# Minibinder substitutions against a bacterial thioredoxin domain-containing protein

The target was a bacterial thioredoxin domain-containing protein.

Target sequence: MPSGAILMETVWICSAAMARTASTMLALGTPLPAFRLARVNGDKVNGVQVKADTFASTDFEQKPILLMVLCAHCPFVKHIEPEITRLENDFASQVQFVGLSSNSLITHPQDGPAQLAEQAQRHGWAFPYLLDDQQVLAKSLQAACTPEFYLFSQDSKDSSPTLQYRGQLDSSRPGNNQPLNGSDLRAALNAVLTGTSVSQKQVASVGCNVKWNPGQEPEWFG

Starting binder sequence: MTQEELVRRFFELATPEEVADMVDFFRSLRYGEDLPEEAFDRAMLTLWEALQRYGAKLGLSAGELLDEIYEFFQSGDDESVEAVFDLMEEKAAQ

Here is the predicted structure of the unmutated complex.
């Protein structure tokens, strides 16, 4: 026995930089959720997005569909914006890209539709960038953070698209010196496009938590 | 005006309280240092309001100014970035 000393448990470690929230890792094989949402980067009438300028879950033109949960001001999203542009340039002819922003307009007006439209314009993004202001699509994806990536594809032309990949873009983070090259997501895109198996080693995306409307936080929030 | 000069001018226009709210956020952005969620949320609100208030004086929209500031901290050389952190820390202590 120790000479009269009482052993003390020590609680270690600082909180992570900006509460880094990991993806919930939605189950592979989940069907593409139904949605129809307004584009922030489409045509405007009197400065207001018109309802006819929308994108729906049925509009994917029989391509694999990549949903990206983004925002205008998250440092994790801003860090990867150049690679999102390169991904669109490299894959948009073969993959339907879709961005969505689900951050609460009540608490985070800096992520509002005008700011999202300006973000898309500055980065040359042509893909539909959708306003998920009721947060229904984010909840269907069990989204937790920005950025998140969800790749759906059909097993056959008569089937509904199902989830094949959800995970990080790559291991690059603000301040960590890892190359921003899209390696994890690009591997998944290429596997789907060549009809080969997507890797089972899918690493959760991490980022800022989704900013839920007050009082409507999902069970996985926190 | 160079990107560094623009960023310095922004933090010179900001109040000591505004700079105190933001300095640790930009250290987290540059070096990956820990930042509690409350501090992140406060910094982002303060930053957005400051971008709106001071952007016109600098000839930029809030979004344009944000992009310049983020790029400077993410991609600027260590000497330039640390000089701006020294400015911010001195300002915050006023």
């Amino acid at each position: 026995m120790p000479s009269g000393a009482i052993l003390m448990e020590t609680v270690w470690i600082c909180s992570a930089a900006m509460a880094r929230t990991a993806s919930t890792m939605l189950a592979l094989g989940t069907p593409l959720p139904a949605f129809r949402l307004a584009r922030v980067n489409g045509d405007k009438v009197n400065g207001v997005q018109v309802k006819a300028d929308t994108f729906a879950s049925t509009d994917f033109e029989q391509k694999p569909i990549l949903l990206m949960v983004l925002c205008a001001h998250c440092p994790f999203v801003k860090h990867i914006e150049p690679e999102i542009t390169r991904l669109e340039n490299d894959f948009a002819s073969q993959v339907q890209f879709v961005g969505l922003s689900s951050n609460s307009l009540i608490t985070h007006p800096q992520d509002g539709p005008a700011q999202l439209a300006e973000q898309a314009q500055r980065h040359g993004w042509a893909f539909p960038y959708l306003l998920d202001d009721q947060q229904v699509l984010a909840k269907s994806l069990q989204a937790a953070c920005t950025p998140e990536f969800y790749l759906f594809s059909q097993d056959s032309k008569d089937s509904s698209p199902t989830l094949q990949y959800r995970g990080q873009l790559d291991s690059s983070r603000p301040g960590n010196n890892q190359p921003l090259n899209g390696s994890d997501l690009r591997a998944a895109l290429n596997a789907v496009l060549t009809g080969t198996s997507v890797s089972q080693k899918q690493v959760a995306s991490v980022g800022c938590n989704v900013k839920w409307n007050p009082g409507q936080e999902p069970e996985w929030f926190g | 005006m160079t990107q560094e000069e623009l960023v310095r001018r922004f933090f010179e226009l900001a109040t000591p309280e505004e700079v105190a709210d933001m300095v640790d956020f930009f250290r987290s952005l540059r070096y990956g240092e820990d930042l509690p969620e409350e501090a992140f949320d406060r910094a982002m609100l303060t930053l957005w309001e400051a971008l709106q208030r001071y952007g016109a004086k600098l000839g930029l929209s809030a979004g344009e100014l944000l992009d310049e500031i983020y790029e400077f901290f993410q991609s600027g050389d260590d000497e330039s970035v640390e000089a701006v952190f020294d400015l911010m820390e001195e300002k915050a202590a006023q």

All structures and effects on binding were computed, not measured.

## Round 1: D to I at position 34

Changing the binder's D to I at position 34 was predicted to impair binding severely. This loop aspartate had only grazed target residues S15 to M18, yet the variant could not be placed reliably on the target. Such faint contacts do not explain the loss.

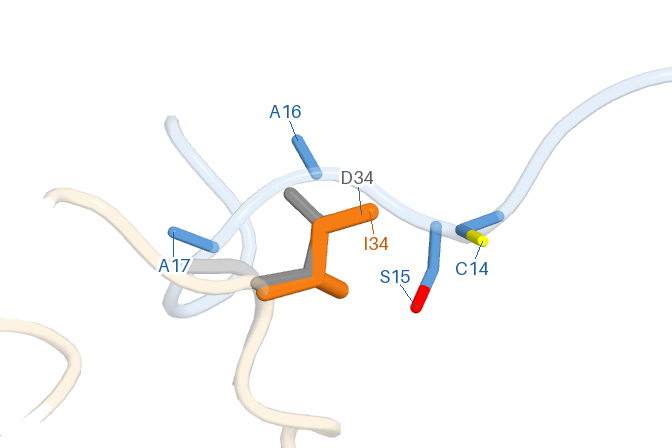
D to I at position 34, overlaid on the earlier pose, with the old side chain gray, the new one orange and target C14 to A17 blue. Here and below, any dashes link polar atoms that lie close in one sampled model; the text follows the consensus of the predictions, so the two can differ.

## Round 2: L to R at position 29

With L to R at position 29, the modelled interaction got much weaker. The leucine, in helix 2, had rested against target P174, and no dependable pose emerged without it. A long, charged side chain probably suited that nonpolar ring poorly.

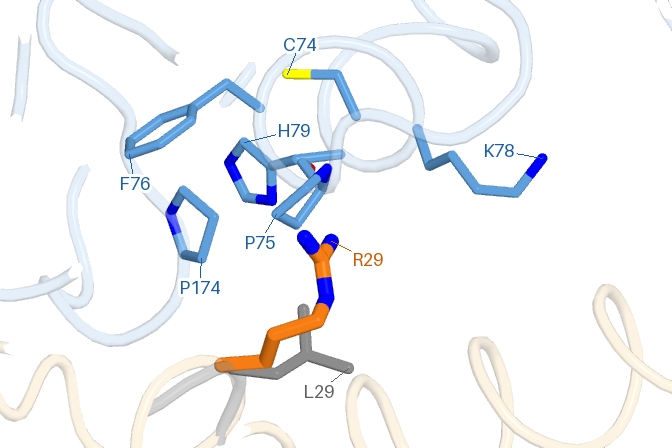
L to R at position 29, overlaid on the earlier pose near target P75, F76 and P174.

## Round 3: L to E at position 66

L to E at position 66 was predicted to stabilize the complex greatly, and the variant replaced the starting design as the incumbent. In helix 4, leucine had simply leaned on target H73 and K78. Glutamate still lay against K78, but added a salt bridge to it and a hydrogen bond to H73, apparently satisfying polar groups that leucine could only cover. Binder D67 also gained a hydrogen bond to target H123, and binder Q74 settled against target H79.

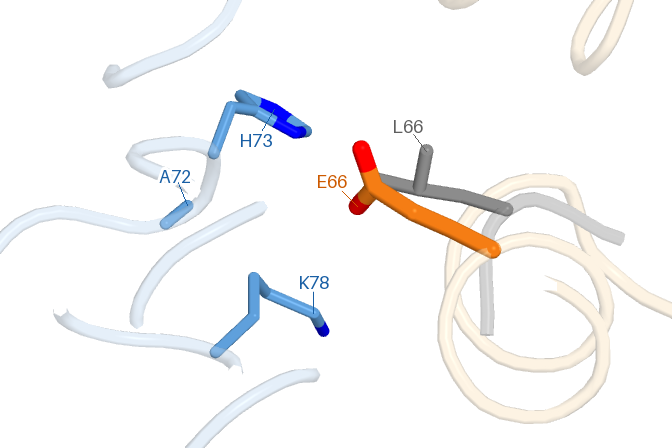
L to E at position 66, with target A72, H73 and K78.

## Round 4: F to P at position 25, D to P at position 34

Together, F to P at position 25 and D to P at position 34 were predicted to be highly damaging. Their respective contacts with target P75 and A17 disappeared, the binder shifted, and its L29 left target P174 and G175. Proline may have distorted helix 2, the loop or both.

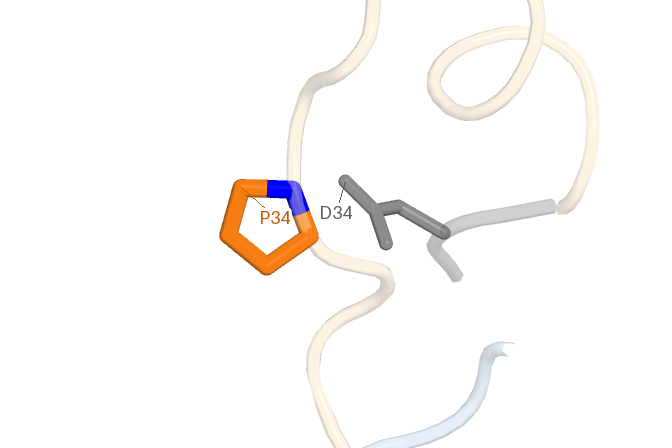
D to P at position 34, with the old binder overlaid on the new pose.

## Round 5: L to M at position 29, E to R at position 66

A far weaker modelled interaction followed L to M at position 29 and E to R at position 66. No reliable pose remained. Binder L29 had held target P174 and G175, while binder E66 had paired with target K78. Arginine would plausibly repel that lysine, though methionine may have contributed.

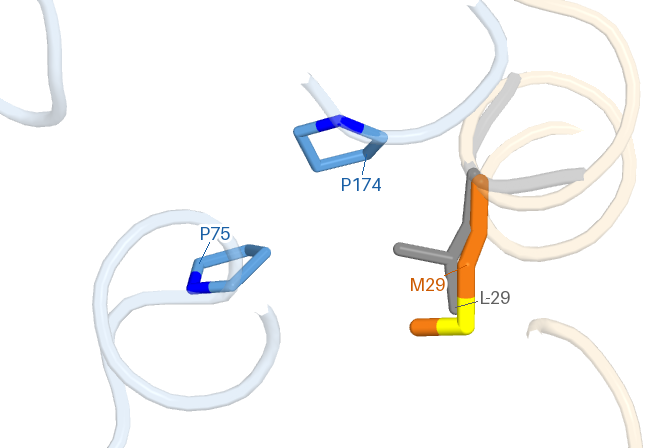
L to M at position 29, overlaid on the earlier pose beside target P75 and P174.

## Round 6: D to Y at position 34, M to E at position 44, E to L at position 64

Combining D to Y at position 34, M to E at position 44 and E to L at position 64 was predicted to destabilize the complex markedly. Binder L64 gained packing against target R122, but position 34 loosened from target A17, and position 44, in helix 3, from target H73 and P75. An unpaired charge at 44 was one possible cost.

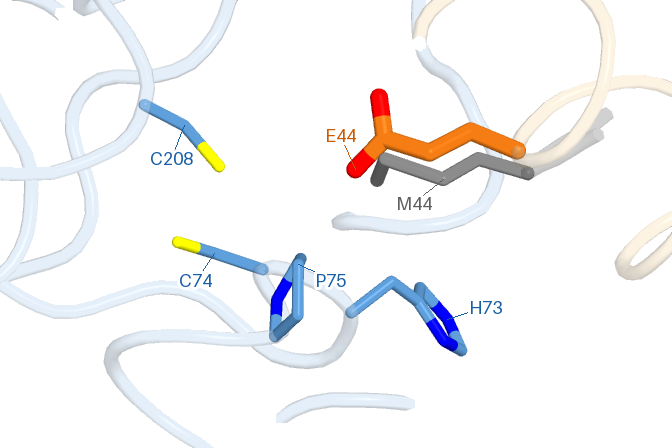
M to E at position 44, with target H73, C74, P75 and C208.

## Round 7: D to E at position 41, K to A at position 57, S to K at position 75

The combination of D to E at position 41, K to A at position 57 and S to K at position 75 was predicted to improve binding, and all three entered the incumbent. In helix 3, binder E41 formed a salt bridge with target K211, where aspartate had lacked a lasting contact, probably because glutamate reaches farther. Binder A57 made no consistent contact, and binder K75 only brushed target H79, P82 and L180. No substitution's share was isolated.

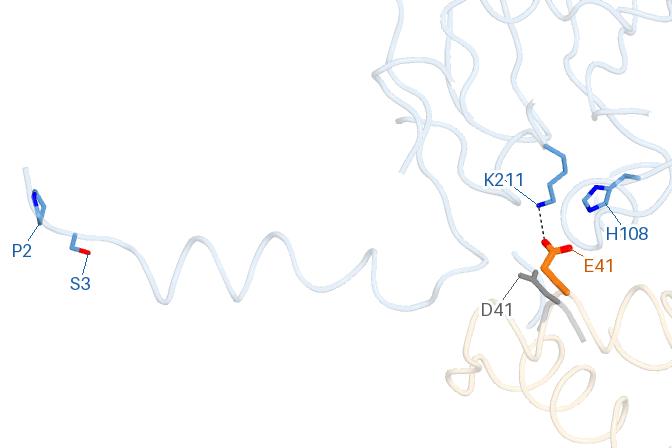
D to E at position 41, with target H108 and K211.

## Round 8: L to A at position 45, E to Q at position 82

L to A at position 45 and E to Q at position 82 were predicted to be tolerated, but brought no clear gain and were not kept. Binder L45 had only skimmed target Q110, and position 82 had no persistent contact either way, suggesting that both were peripheral.

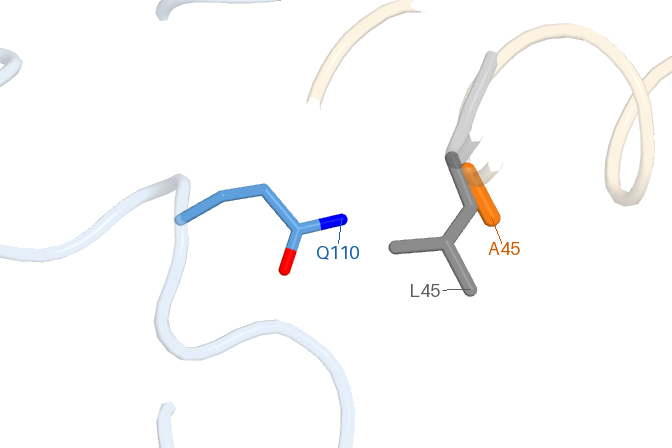
L to A at position 45, with target Q110.

## Round 9: E to Q at position 66, D to Q at position 67, Y to D at position 70

Predicted binding fell sharply with E to Q at position 66, D to Q at position 67 and Y to D at position 70. The binder's placement became uncertain. The amides removed the charges that had paired with target K78 and R122, while aspartate replaced a ring lying against target P75 and K78. Any of these losses could have mattered.

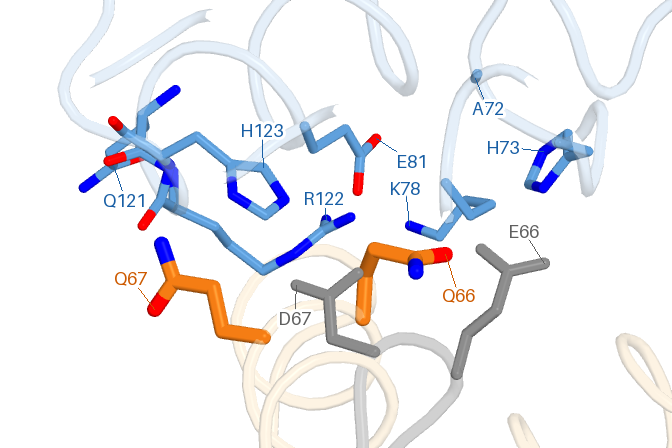
E to Q at position 66 and D to Q at position 67, overlaid on the earlier pose near target H73, K78 and R122.

## Round 10: F to Y at position 25, E to N at position 64, D to E at position 67

F to Y at position 25, E to N at position 64 and D to E at position 67 made the modelled interaction much weaker. Binder Y25 still met target P75, and position 64 lost only a glancing contact. Binder E67 kept the salt bridge to target R122, but neither it nor binder E66 now paired with target K78, a plausible cause.

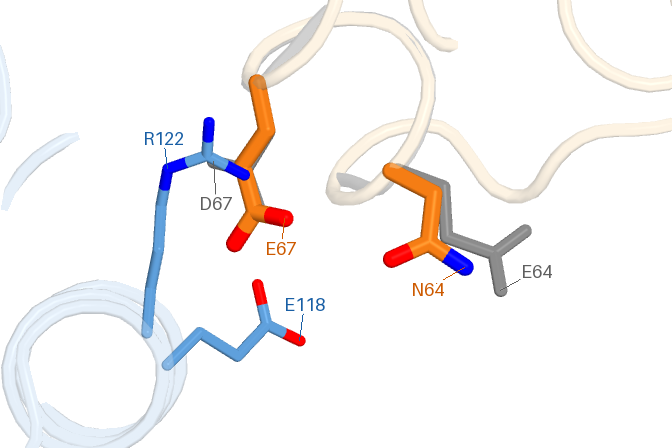
D to E at position 67 and E to N at position 64 near target E118 and R122, with the old binder overlaid on the new pose.

## Round 11: R to S at position 30, E to Y at position 41, G to Q at position 63

Introducing R to S at position 30, E to Y at position 41 and G to Q at position 63 was predicted to be very damaging. No trustworthy pose was found. Binder R30 had scarcely reached target G175, so likelier causes were losing the salt bridge from position 41 to target K211, or crowding the backbone hydrogen bond from position 63 to target R122.

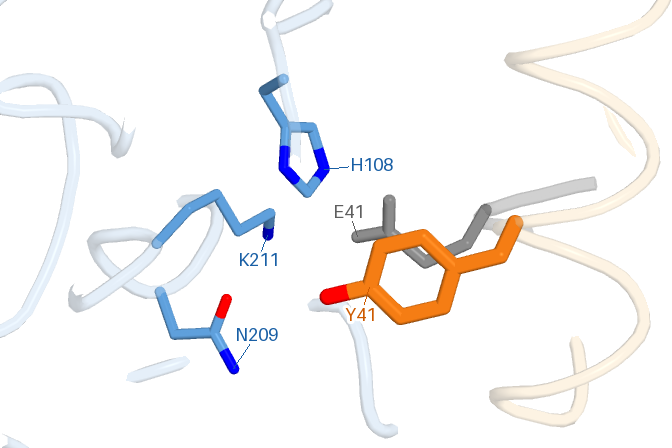
E to Y at position 41, overlaid on the earlier pose near target H108, N209 and K211.

## Round 12: E to P at position 49

E to P at position 49 was predicted to destabilize the complex. Neither residue engaged the target consistently, but earlier in helix 3, binder E37 and E41 lost their bonds to target N209 and K211. Proline lacks a backbone amide hydrogen and may have bent the helix. New contacts with target A17 and M18 apparently did not compensate.

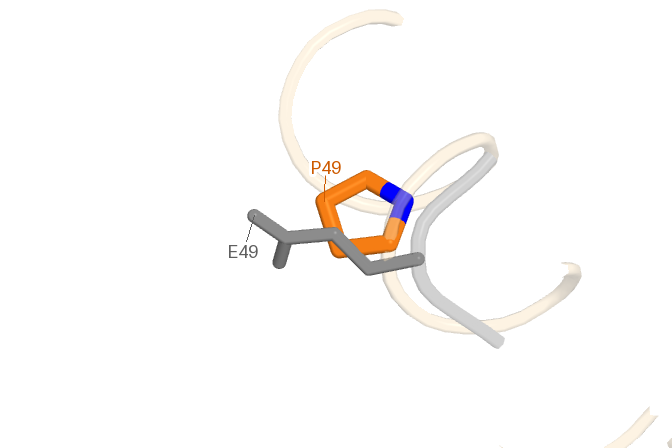
E to P at position 49 of the binder.

## Round 13: G to K at position 63

The modelled interaction weakened drastically with G to K at position 63. Glycine's backbone, in helix 4, had hydrogen-bonded to target R122, whereas the lysine variant had no convincing pose. A side chain probably obstructed this close approach, and positive charge may have added repulsion.

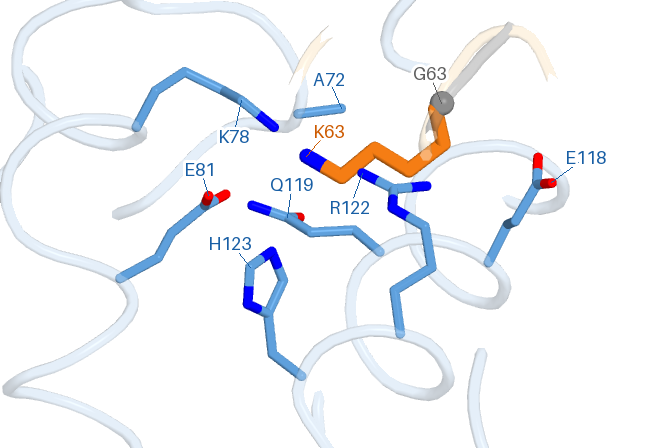
G to K at position 63, overlaid on the earlier pose near target K78, E118 and R122.

## Round 14: R to Y at position 30, L to P at position 45, Y to F at position 70

R to Y at position 30, L to P at position 45 and Y to F at position 70 were predicted to impair binding heavily. Binder Y30 stayed marginal and F70 preserved the ring's contacts with target P75 and K78, but binder L29 and M44 came away from that proline. Disruption of helix 3 by binder P45 was plausible, although a role for the missing hydroxyl at 70 was not excluded.

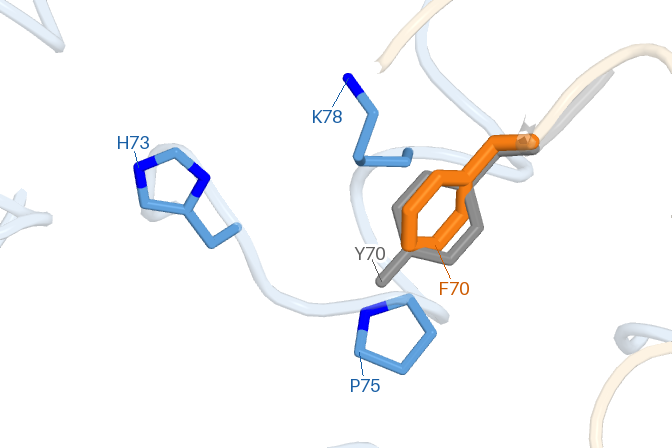
Y to F at position 70, with target H73, P75 and K78.

## Round 15: L to A at position 45, E to L at position 66, Q to R at position 74

Making L to A at position 45, E to L at position 66 and Q to R at position 74 was predicted to destabilize the complex greatly. Binder L66 lay against target H73 and K78, and binder R74 against target H79, but both positions lost their polar bonds. Given rounds 3 and 8, the reversal at 66 was a likelier cause than the alanine.

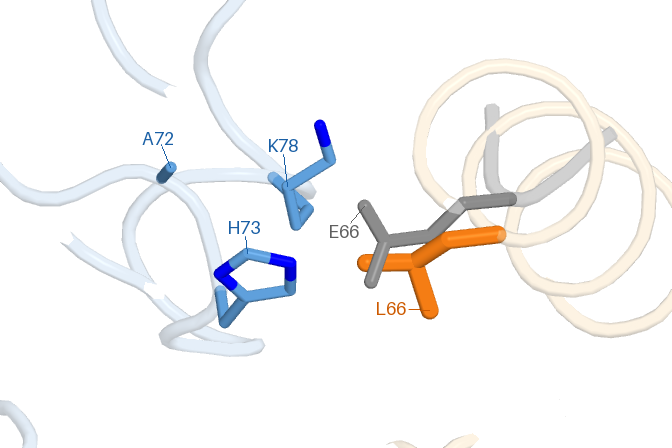
E to L at position 66, with target A72, H73 and K78.

## Round 16: R to F at position 30, G to A at position 63, E to H at position 66

After R to F at position 30, G to A at position 63 and E to H at position 66, the modelled interaction was far weaker. Binder F30 and A63 found packing against target P174 and E118, respectively. However, position 63 lost its hydrogen bond to target R122, and position 66 its polar bonds to target H73 and K78. The added packing seemed a poor exchange.

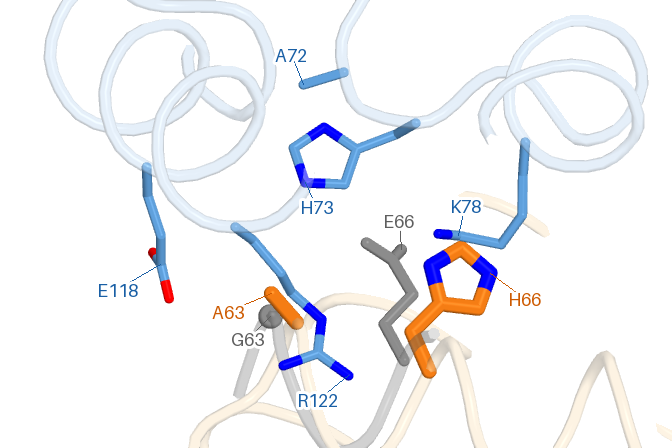
E to H at position 66 and G to A at position 63, with target H73, K78, E118 and R122.

## Round 17: D to E at position 67

On its own, D to E at position 67 was predicted to be severely damaging. Aspartate had bridged target K78 and R122 and hydrogen-bonded to target H123. Of these bonds, glutamate retained only the bridge to K78, and binder Q74 also lost target H79. As in round 10, the longer acid seemed unable to serve both basic residues at once.

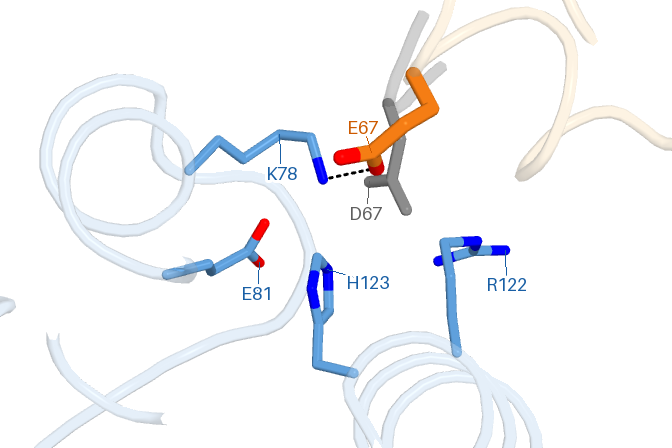
D to E at position 67, with target K78, E81, R122 and H123.

## Round 18: F to Y at position 25, M to Q at position 44

The modelled interaction got stronger with F to Y at position 25 and M to Q at position 44, and both joined the incumbent. Each position went from packing against target P75 to merely grazing it, so the local contacts do not explain the gain. Elsewhere, binder L29 left target P174, while binder S28 and K75 gained hydrogen bonds to target R20 and H79, respectively, which may have helped.

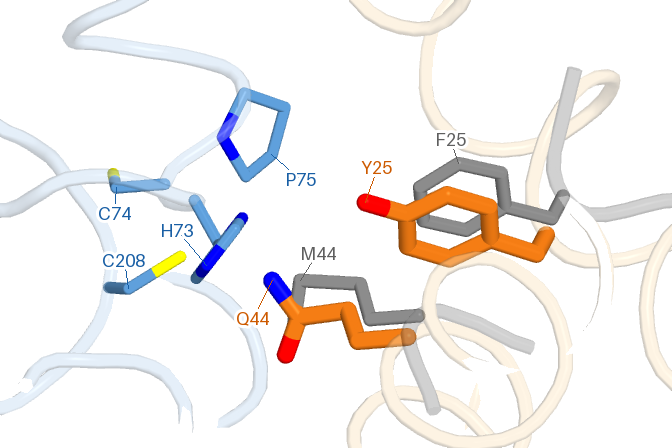
M to Q at position 44 and F to Y at position 25, with target H73, C74, P75 and C208.

## The resulting design

The round 18 variant was the best overall, with predicted binding far stronger than at the start. It carried Y25, E41, Q44, A57, E66 and K75.

Final binder sequence: MTQEELVRRFFELATPEEVADMVDYFRSLRYGEDLPEEAFERAQLTLWEALQRYGAALGLSAGELEDEIYEFFQKGDDESVEAVFDLMEEKAAQ

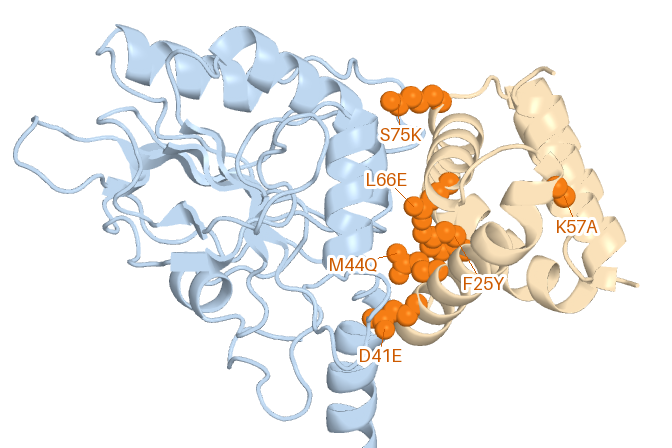
The final complex, with the target pale blue, the binder pale orange and side chains that differ from the start as orange spheres.

## What the predictions favored

The predictions favored precisely sized acids on binder helix 4: glutamate at 66 for target H73 and K78, and aspartate at 67 for target K78, R122 and H123. They also favored glycine at 63 and, for unclear reasons, aspartate at 34.

Binder L29, F40 and Y70 supplied nonpolar packing around target P75, and binder W48 covered target H73, Q110 and Q115. Polar binder residues S28, E37, E41 and Q74 bonded to target R20, N209, K211 and H79, respectively. Among these packing and polar residues, only L29 was tested alone.

The predictions argued against positive charge at 29 or 63, lengthening the acid at 67, trading the polar bonds at 66 for packing, and placing proline in the interface helices.